The target is a restriction endonuclease domain-containing protein from Cyanophyceae, and the sequence used here may be just one domain of it. Its binding site combines aromatic and aliphatic side chains on beta strands with nearby charged residues and a loop near the N-terminus.

Target sequence: MVLWPLKNCPEYWFKVLQTFGLEYPNYKMLAQAKSGNRYIVWYPDSLGIDVGQEVLIDFNDDSWRTIDNPRNGKKSDIAKVSKVN

The starting design is a 92-residue helical minibinder: NNQQGGSPAAQDAIKLEPILMRGEFLVRQARAIIRLGMSRLVRRILRRRIRRYIRKARRKLAQGPYAAHLRRLIRQAIRELQRLLAQLRAMD

Computed backbone of the complex, before any changes:
């Protein structure tokens, strides 16, 4: 029996459109969800992300919890999110 | 809280993003399972997940009001999942 299509949870991938570096006390990025919505995301820890890569965002219900950079394994909590048109 | 934003519609989008993405994920999953002709066990598991999502999505809408375009997107996902649910049941 093939069960690979039964993955229980989506992976919430976001494409990094722009990075803004450190705006103390947080780094800042522009990210796009697969829905097409774009968000500015602030995070306290360096992720070493590049424009064009994807990052994984974890949610707890409606709350944006963490960003994970799969290329280097770095992870940060999310401090703040704002939607961009 | 790590959500803040400008307009009420922007705040709604931040709050609803995960349920929108989960709806899209389930739609794609259901279409794949139907296309591949997966087993009755696989179809039963998926139907349960779809029903659970619909209940959660309806509860979320009842917590509103939310921006109209976001409510419309969630309702669209529910309708498509109901159609796919009927298709999955018909394969039994």
């Amino acid at each position: 029996m093939v069960l690979w299509p039964l993955k229980n949870c989506p992976e919430y991938w976001f494409k990094v459109l722009q990075t803004f570096g450190l705006e103390y006390p947080n780094y800042k990025m522009l990210a796009q969800a697969k829905s097409g919505n774009r968000y500015i995301v602030w995070y306290p820890d360096s992720l070493g992300i590049d424009v064009g890569q994807e990052v994984l965002i974890d949610f707890n219900d409606d709350s944006w919890r963490t960003i994970d950079n799969p290329r280097n394994g770095k992870k940060s909590d999310i401090a703040k999110v704002s939607k961009v048109n | 809280n790590n959500q803040q934003g400008g307009s009420p519609a922007a705040q709604d989008a931040i709050k609803l993003e995960p349920i929108l993405m989960r709806g899209e994920f389930l739609v794609r999953q259901a279409r794949a399972i139907i296309r591949l002709g997966m087993s009755r066990l696989v179809r039963r598991i998926l139907r349960r997940r779809i029903r659970r999502y619909i209940r959660k999505a309806r509860r979320k809408l009842a917590q509103g009001p939310y921006a109209a375009h976001l409510r419309r997107l969630i309702r669209q996902a529910i309708r498509e999942l109901q159609r796919l649910l009927a298709q999955l049941r018909a394969m039994d």

The binder's first helix lies across target Tyr39, Phe59 and Trp64, with its N-terminal loop and second helix adding contacts. Each trial mutates the current lead, meaning the best design so far. All structures and outcomes here are computed predictions, untested by experiment.

## Trial 1: Ile14Val, Glu24Ile and Phe25Glu

All three mutations fall in helix 1. Binder Ile14 nestles against target Tyr39, Trp64 and Val81 through Lys83, Glu24 grazes Lys34, and Phe25 rests on Lys7, Cys9 and Pro10.

The variant ranks far worse than the starting design and cannot be placed reliably on the target. Trimming Ile14 and putting a charge in place of Phe25 may both cost nonpolar packing, but their effects cannot be separated.

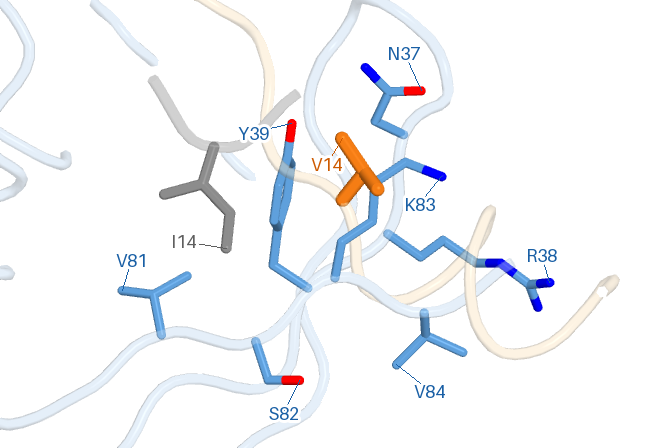
Ile14Val overlaid on the earlier pose, with the old side chain gray, the new one orange, and target residues including Tyr39, Val81 and Lys83 blue. Here and below, any dashes link polar atoms that lie close in one sampled model; the text goes by what most predictions agree on, which may be fewer bonds.

## Trial 2: Lys15Arg, Val42Tyr and Arg49Glu

Binder Lys15, in helix 1, touches target Asp62. In helix 2, Val42 meets target Leu6, while Arg49 hydrogen-bonds to Asn8 and the backbone of Leu6 and Lys7.

Predicted affinity falls, and no dependable pose emerges. Glutamate cannot donate arginine's hydrogen bonds, which is one plausible cause among these changes.

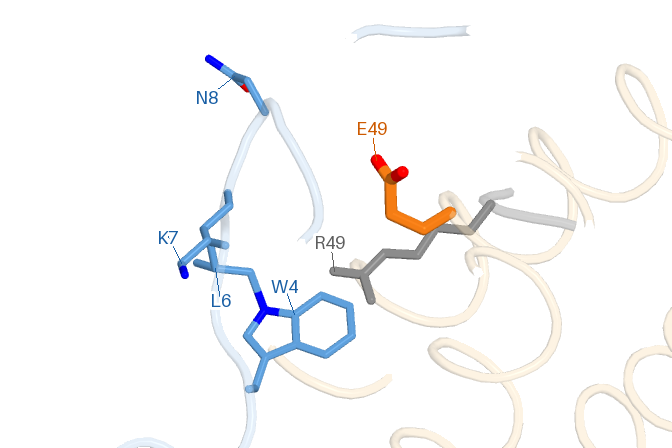
Arg49Glu beside target Trp4, Leu6, Lys7 and Asn8.

## Trial 3: Met21Ile

Met21, in the binder's first helix, lies against the aromatic target residues Tyr12 and Phe14.

With isoleucine, the design is predicted to bind more weakly, and its placement is uncertain. With these neighbours, a shorter, branched side chain may fit less easily than flexible methionine.

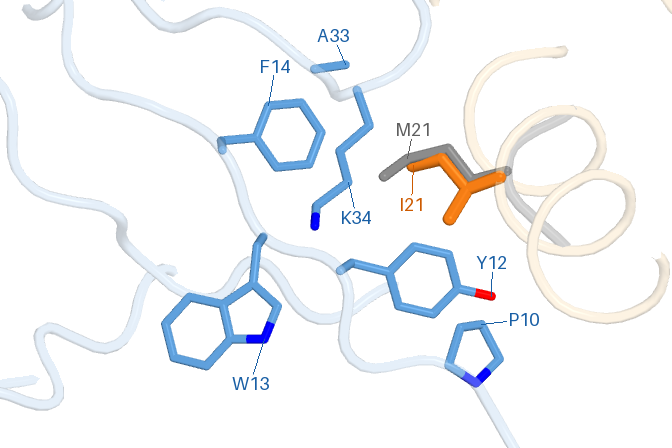
Met21Ile near target Tyr12 and Phe14.

## Trial 4: Ile33Phe

Farther along helix 1, binder Ile33 touches target Pro5.

Phenylalanine ranks about the same and is not kept. The ring contacts target Leu6 instead, apparently trading one hydrophobic contact for a comparable one.

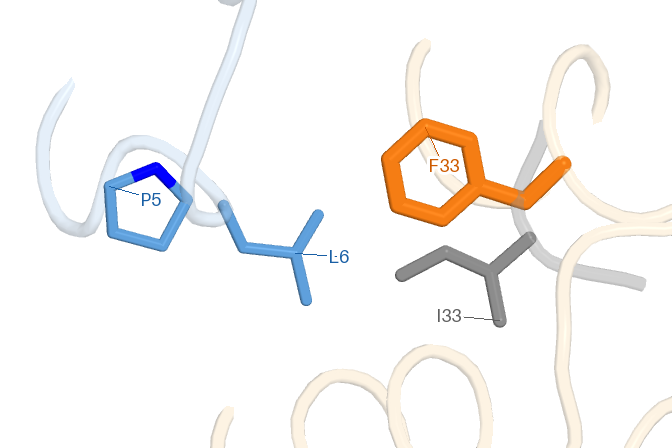
Ile33Phe with target Pro5 and Leu6.

## Trial 5: Lys15Glu

This mutation reverses the charge of binder Lys15, the helix 1 residue beside target Asp62.

The variant is expected to be a weaker binder. There is no trustworthy pose to inspect, though repulsion between the new glutamate and Asp62 is a reasonable guess.

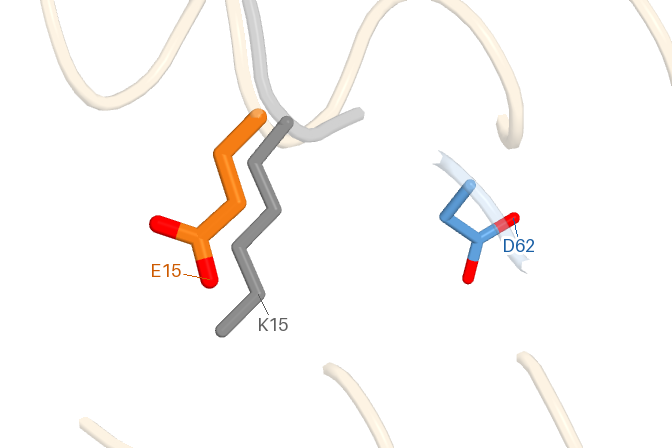
Lys15Glu next to target Asp62.

## Trial 6: Ile45Phe

Binder Ile45 sits in helix 2, where it leans on target Leu6.

The aromatic replacement ranks worse. Phe45 still reaches Leu6, and binder Ala32 gains a contact with target Trp4, so the contacts do not explain the decline.

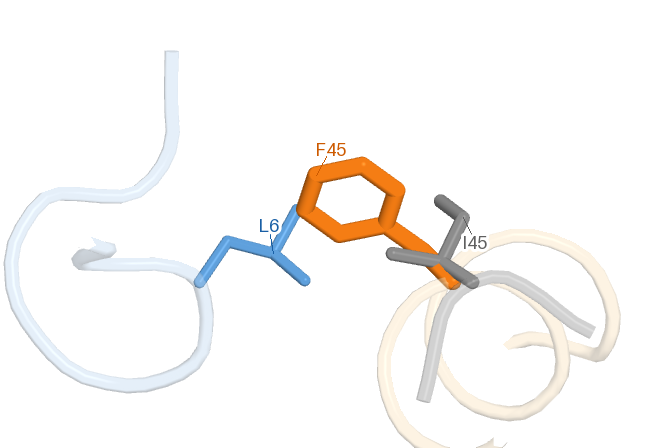
Ile45Phe beside target Leu6.

## Trial 7: Gln3His, Glu17Thr and Met21Gln

Gln3, in the binder's opening loop, touches target Trp64. In helix 1, Glu17 lies against target Ala33, Tyr39 and Trp64 and hydrogen-bonds to Ser35, Asn37 and Tyr39, while Met21 covers Tyr12 and Phe14.

Predicted affinity falls sharply, leaving no clear pose. Threonine is probably too short for Glu17's network, and glutamine may be too polar for the aromatic patch, but neither is tested alone.

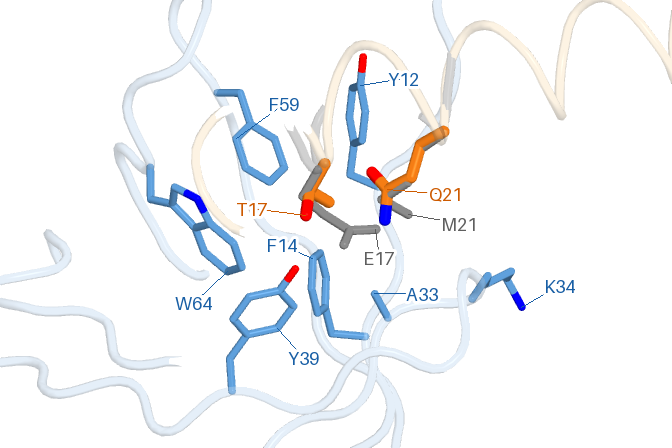
Glu17Thr and Met21Gln overlaid on the earlier pose, near target Tyr12, Phe14, Tyr39 and Trp64.

## Trial 8: Ala10Ser

Binder Ala10, early in helix 1, only brushes target Lys83.

The serine variant ranks worse. Its contact with Lys83 stays marginal, while binder Asn2 and Gln4 lose their backbone hydrogen bonds to target Val81. A loosened loop could account for the result, although its link to the serine is unclear.

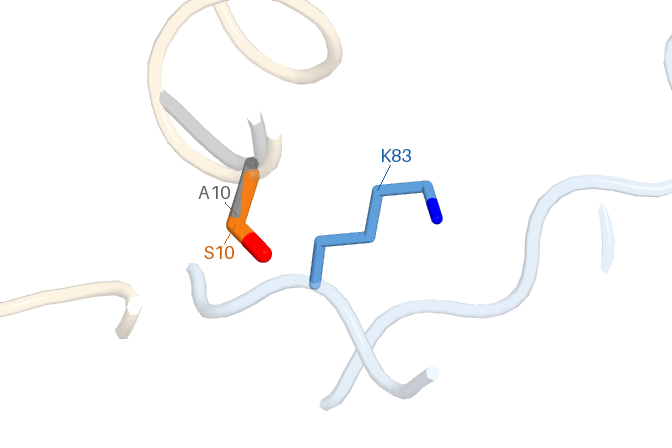
Ala10Ser near target Lys83.

## Trial 9: Ala13Asp

Binder Ala13, in helix 1, touches target Lys83 and hydrogen-bonds through its backbone to Tyr39.

The variant is predicted to bind far more tightly and replaces the starting design as the current lead. Asp13 keeps those contacts and adds a salt bridge to Lys83 and a hydrogen bond to target Asn37. A carboxylate suits both partners, which seems to outweigh binder Asn2 losing its hydrogen bonds to the backbone of target Trp64 and Ile78.

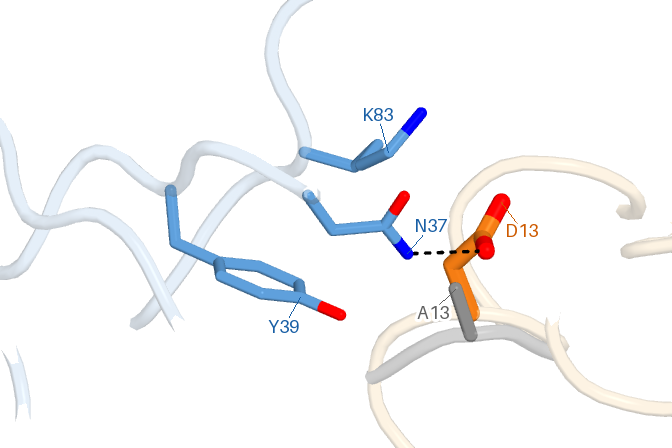
Ala13Asp among target Asn37, Tyr39 and Lys83.

## Trial 10: Asn1Ile, Ala10Phe and Arg22Met

In the current lead, the terminal Asn1 touches target Ile78 and hydrogen-bonds to the backbone of Trp64. In helix 1, Ala10 meets target Lys83 and Arg22 hydrogen-bonds to Asn8.

The combination is expected to be a weaker binder. Ile1 only skims target Ala79, Phe10 finds no stable partner, and Met22 settles on Cys9 and Pro10. The new packing may not repay what is lost near the binder's N-terminus.

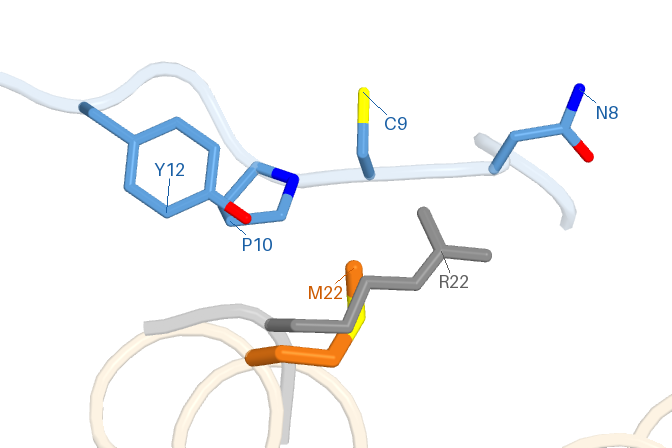
Arg22Met with target Asn8, Cys9, Pro10 and Tyr12.

## Trial 11: Lys60Asn

Binder Lys60, in helix 2, forms a salt bridge with target Asp62.

Predicted affinity is essentially unchanged, and the current lead keeps its lysine. Asn60 hardly reaches Asp62, but binder Lys56 now pairs with that aspartate, probably compensating.

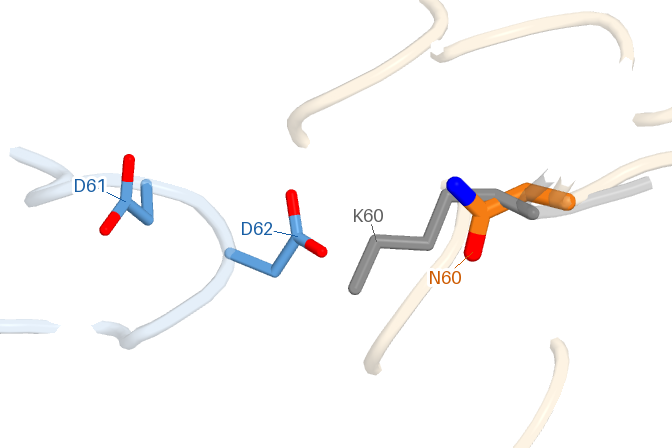
Lys60Asn near target Asp61 and Asp62.

## Trial 12: Ala10Asp, Phe25His and Gly64Phe

In helix 1, binder Ala10 contacts target Lys83 and Phe25 rests on Pro10. Gly64, in the loop after helix 2, has no lasting target contact.

This variant ranks better, and all three mutations join the current lead. Asp10 forms a salt bridge with Lys83, His25 stays on Pro10, and Phe64 grazes target Asp62. The added charge pair is an appealing explanation, though this trial cannot assign the credit.

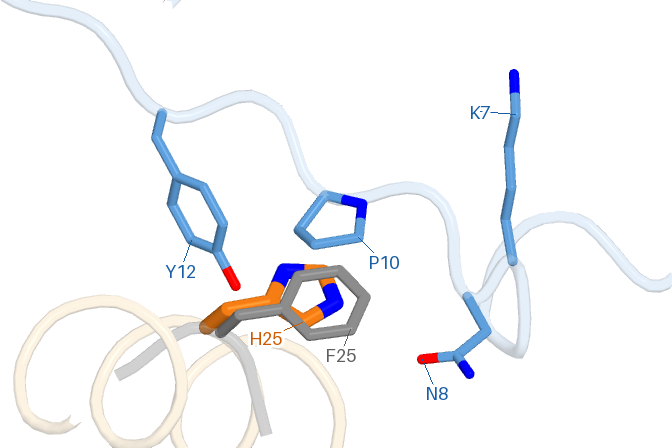
Phe25His beside target Lys7, Asn8, Pro10 and Tyr12.

## Trial 13: Arg49His

From helix 2, binder Arg49 hydrogen-bonds to the backbone of target Leu6 and lies against Asn8.

The histidine variant is predicted to bind more weakly. His49 makes no persistent target contact, and binder Ile33 and Met38 lose hold of Leu6 and Pro5, respectively. Histidine seems too short to reach the target loop in this pose.

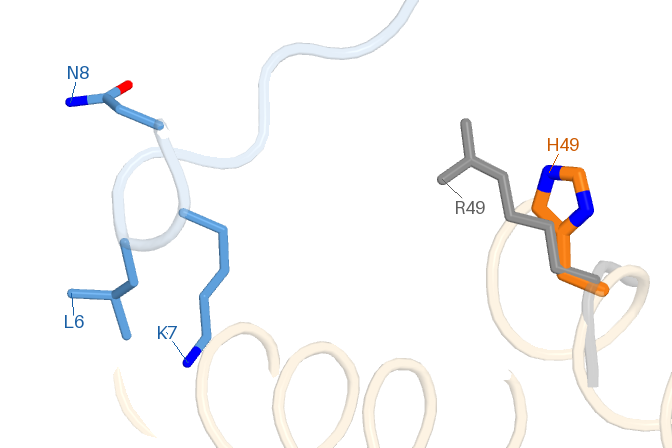
Arg49His with target Leu6, Lys7 and Asn8.

## Trial 14: Met21Ile, Arg22Phe and Arg49His

In helix 1, binder Met21 contacts target Tyr12, Phe14 and Phe59, and Arg22 hydrogen-bonds to Asn8. Arg49, in helix 2, holds target Asn8 and the Leu6 backbone.

Predicted affinity rises, making this the current lead, and the pose shifts. Ile21 keeps the aromatic contacts and adds target Glu11, Phe22 brushes Tyr12, and His49 finds Met1. Binder His25 moves from target Pro10 to Cys9, Glu11 and Tyr12, while Asp10 loses its salt bridge.

Met21Ile and Arg49His each rank worse alone in earlier designs. Removing both arginines may free the target's N-terminal loop for an arrangement that suits the new side chains, but Arg22Phe is never tested by itself.

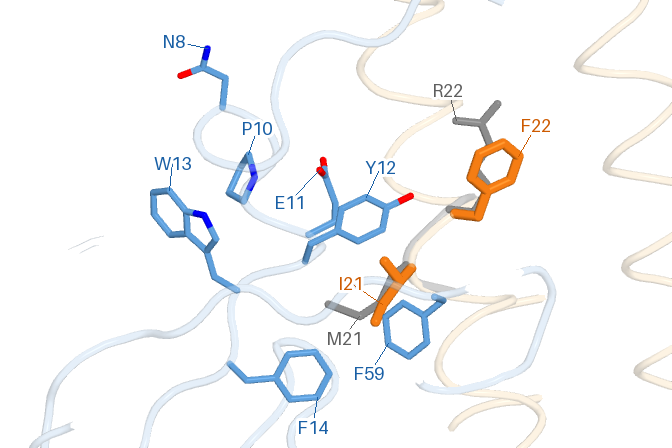
Met21Ile and Arg22Phe near target Glu11, Tyr12, Phe14 and Phe59.

## Trial 15: Glu17Tyr, Ile33Met and Leu70Val

Binder Glu17, in helix 1, hydrogen-bonds to target Ser35 and Tyr39 and touches Ala33 and Trp64. Ile33, in the same helix, grazes target Met1, while Leu70 in helix 3 skims Ser35, Asn37 and Tyr39.

The design ranks far worse. Tyr17 sits among target Phe14, Tyr39, Phe59 and Trp64 without glutamate's hydrogen bonds, and Met33 and Val70 have no consistent partners. Aromatic packing is probably a poor substitute for that polar network, though the other mutations may contribute.

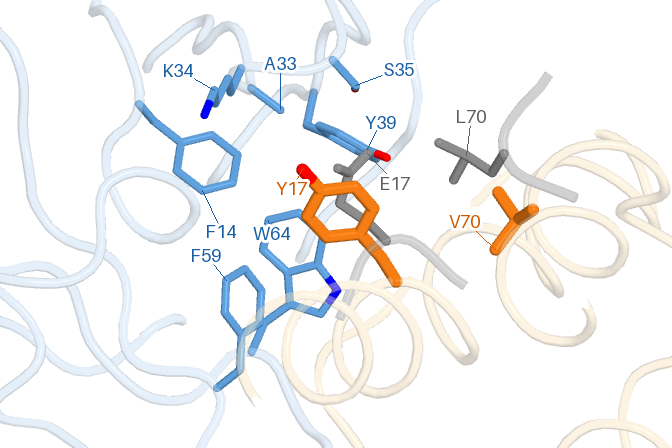
Glu17Tyr and Leu70Val with target Phe14, Ser35, Tyr39, Phe59 and Trp64.

## Trial 16: Asn2Val, His49Phe and Leu70Arg

Asn2, in the binder's opening loop, touches target Trp64 and Ile78 and hydrogen-bonds to the backbones of Trp64 and Val81. His49 in helix 2 rests on target Met1, and Leu70 in helix 3 lightly meets Ser35, Asn37 and Tyr39.

The variant is expected to be a far weaker binder. Val2 disengages, Phe49 scarcely reaches target Leu3, and Arg70 hydrogen-bonds to Asn37. Binder Arg28 also lets go of target Trp4 and Asn8. Losses at both ends of the interface likely outweigh the gains.

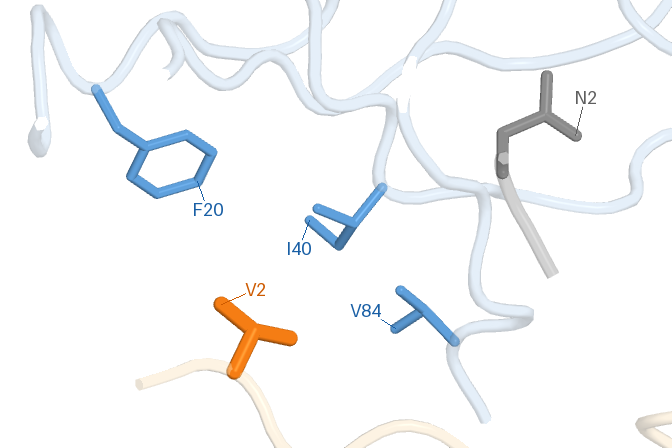
Asn2Val, with the old binder overlaid on the new pose and target Phe20, Ile40 and Val84 drawn.

## What this target wants

The best design comes from trial 14 and ranks far better than the start. It carries Ala10Asp, Ala13Asp, Met21Ile, Arg22Phe, Phe25His, Arg49His and Gly64Phe.

Final sequence: NNQQGGSPADQDDIKLEPILIFGEHLVRQARAIIRLGMSRLVRRILRRHIRRYIRKARRKLAQFPYAAHLRRLIRQAIRELQRLLAQLRAMD

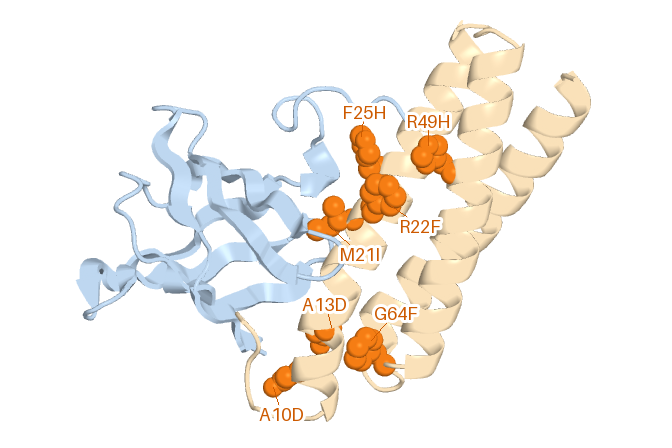
The final complex, with the target pale blue, the binder pale orange and side chains that differ from the start as orange spheres.

The predictions favor an interface carried by binder helix 1, mixing acidic and hydrophobic side chains. The clearest evidence supports aspartate at position 13, facing target Asn37 and Lys83. Combined mutations suggest keeping Glu17 for its hydrogen bonds to target Ser35 and Tyr39, and Ile14 for its fit against Tyr39, Trp64 and Val81. Binder position 21 appears to need a nonpolar side chain against target Tyr12 and Phe14, with methionine or isoleucine preferred according to context, while position 25 accommodates a phenylalanine or histidine ring.

Around this core, the favored design keeps binder Asn2 against the target backbone and Lys56 and Lys60 opposite target Asp61 and Asp62, although Lys60 is replaceable. Binder position 49 favors arginine in the earlier pose, with histidine finding a partner in the shifted one.

The predictions argue against an acid at binder position 15, serine at 10 and phenylalanine at 45, and more tentatively against replacing Glu17 or Asn2 or putting glutamate at 25. These preferences can depend on the pose, since mutations that lower predicted affinity alone may belong to a combination that raises it.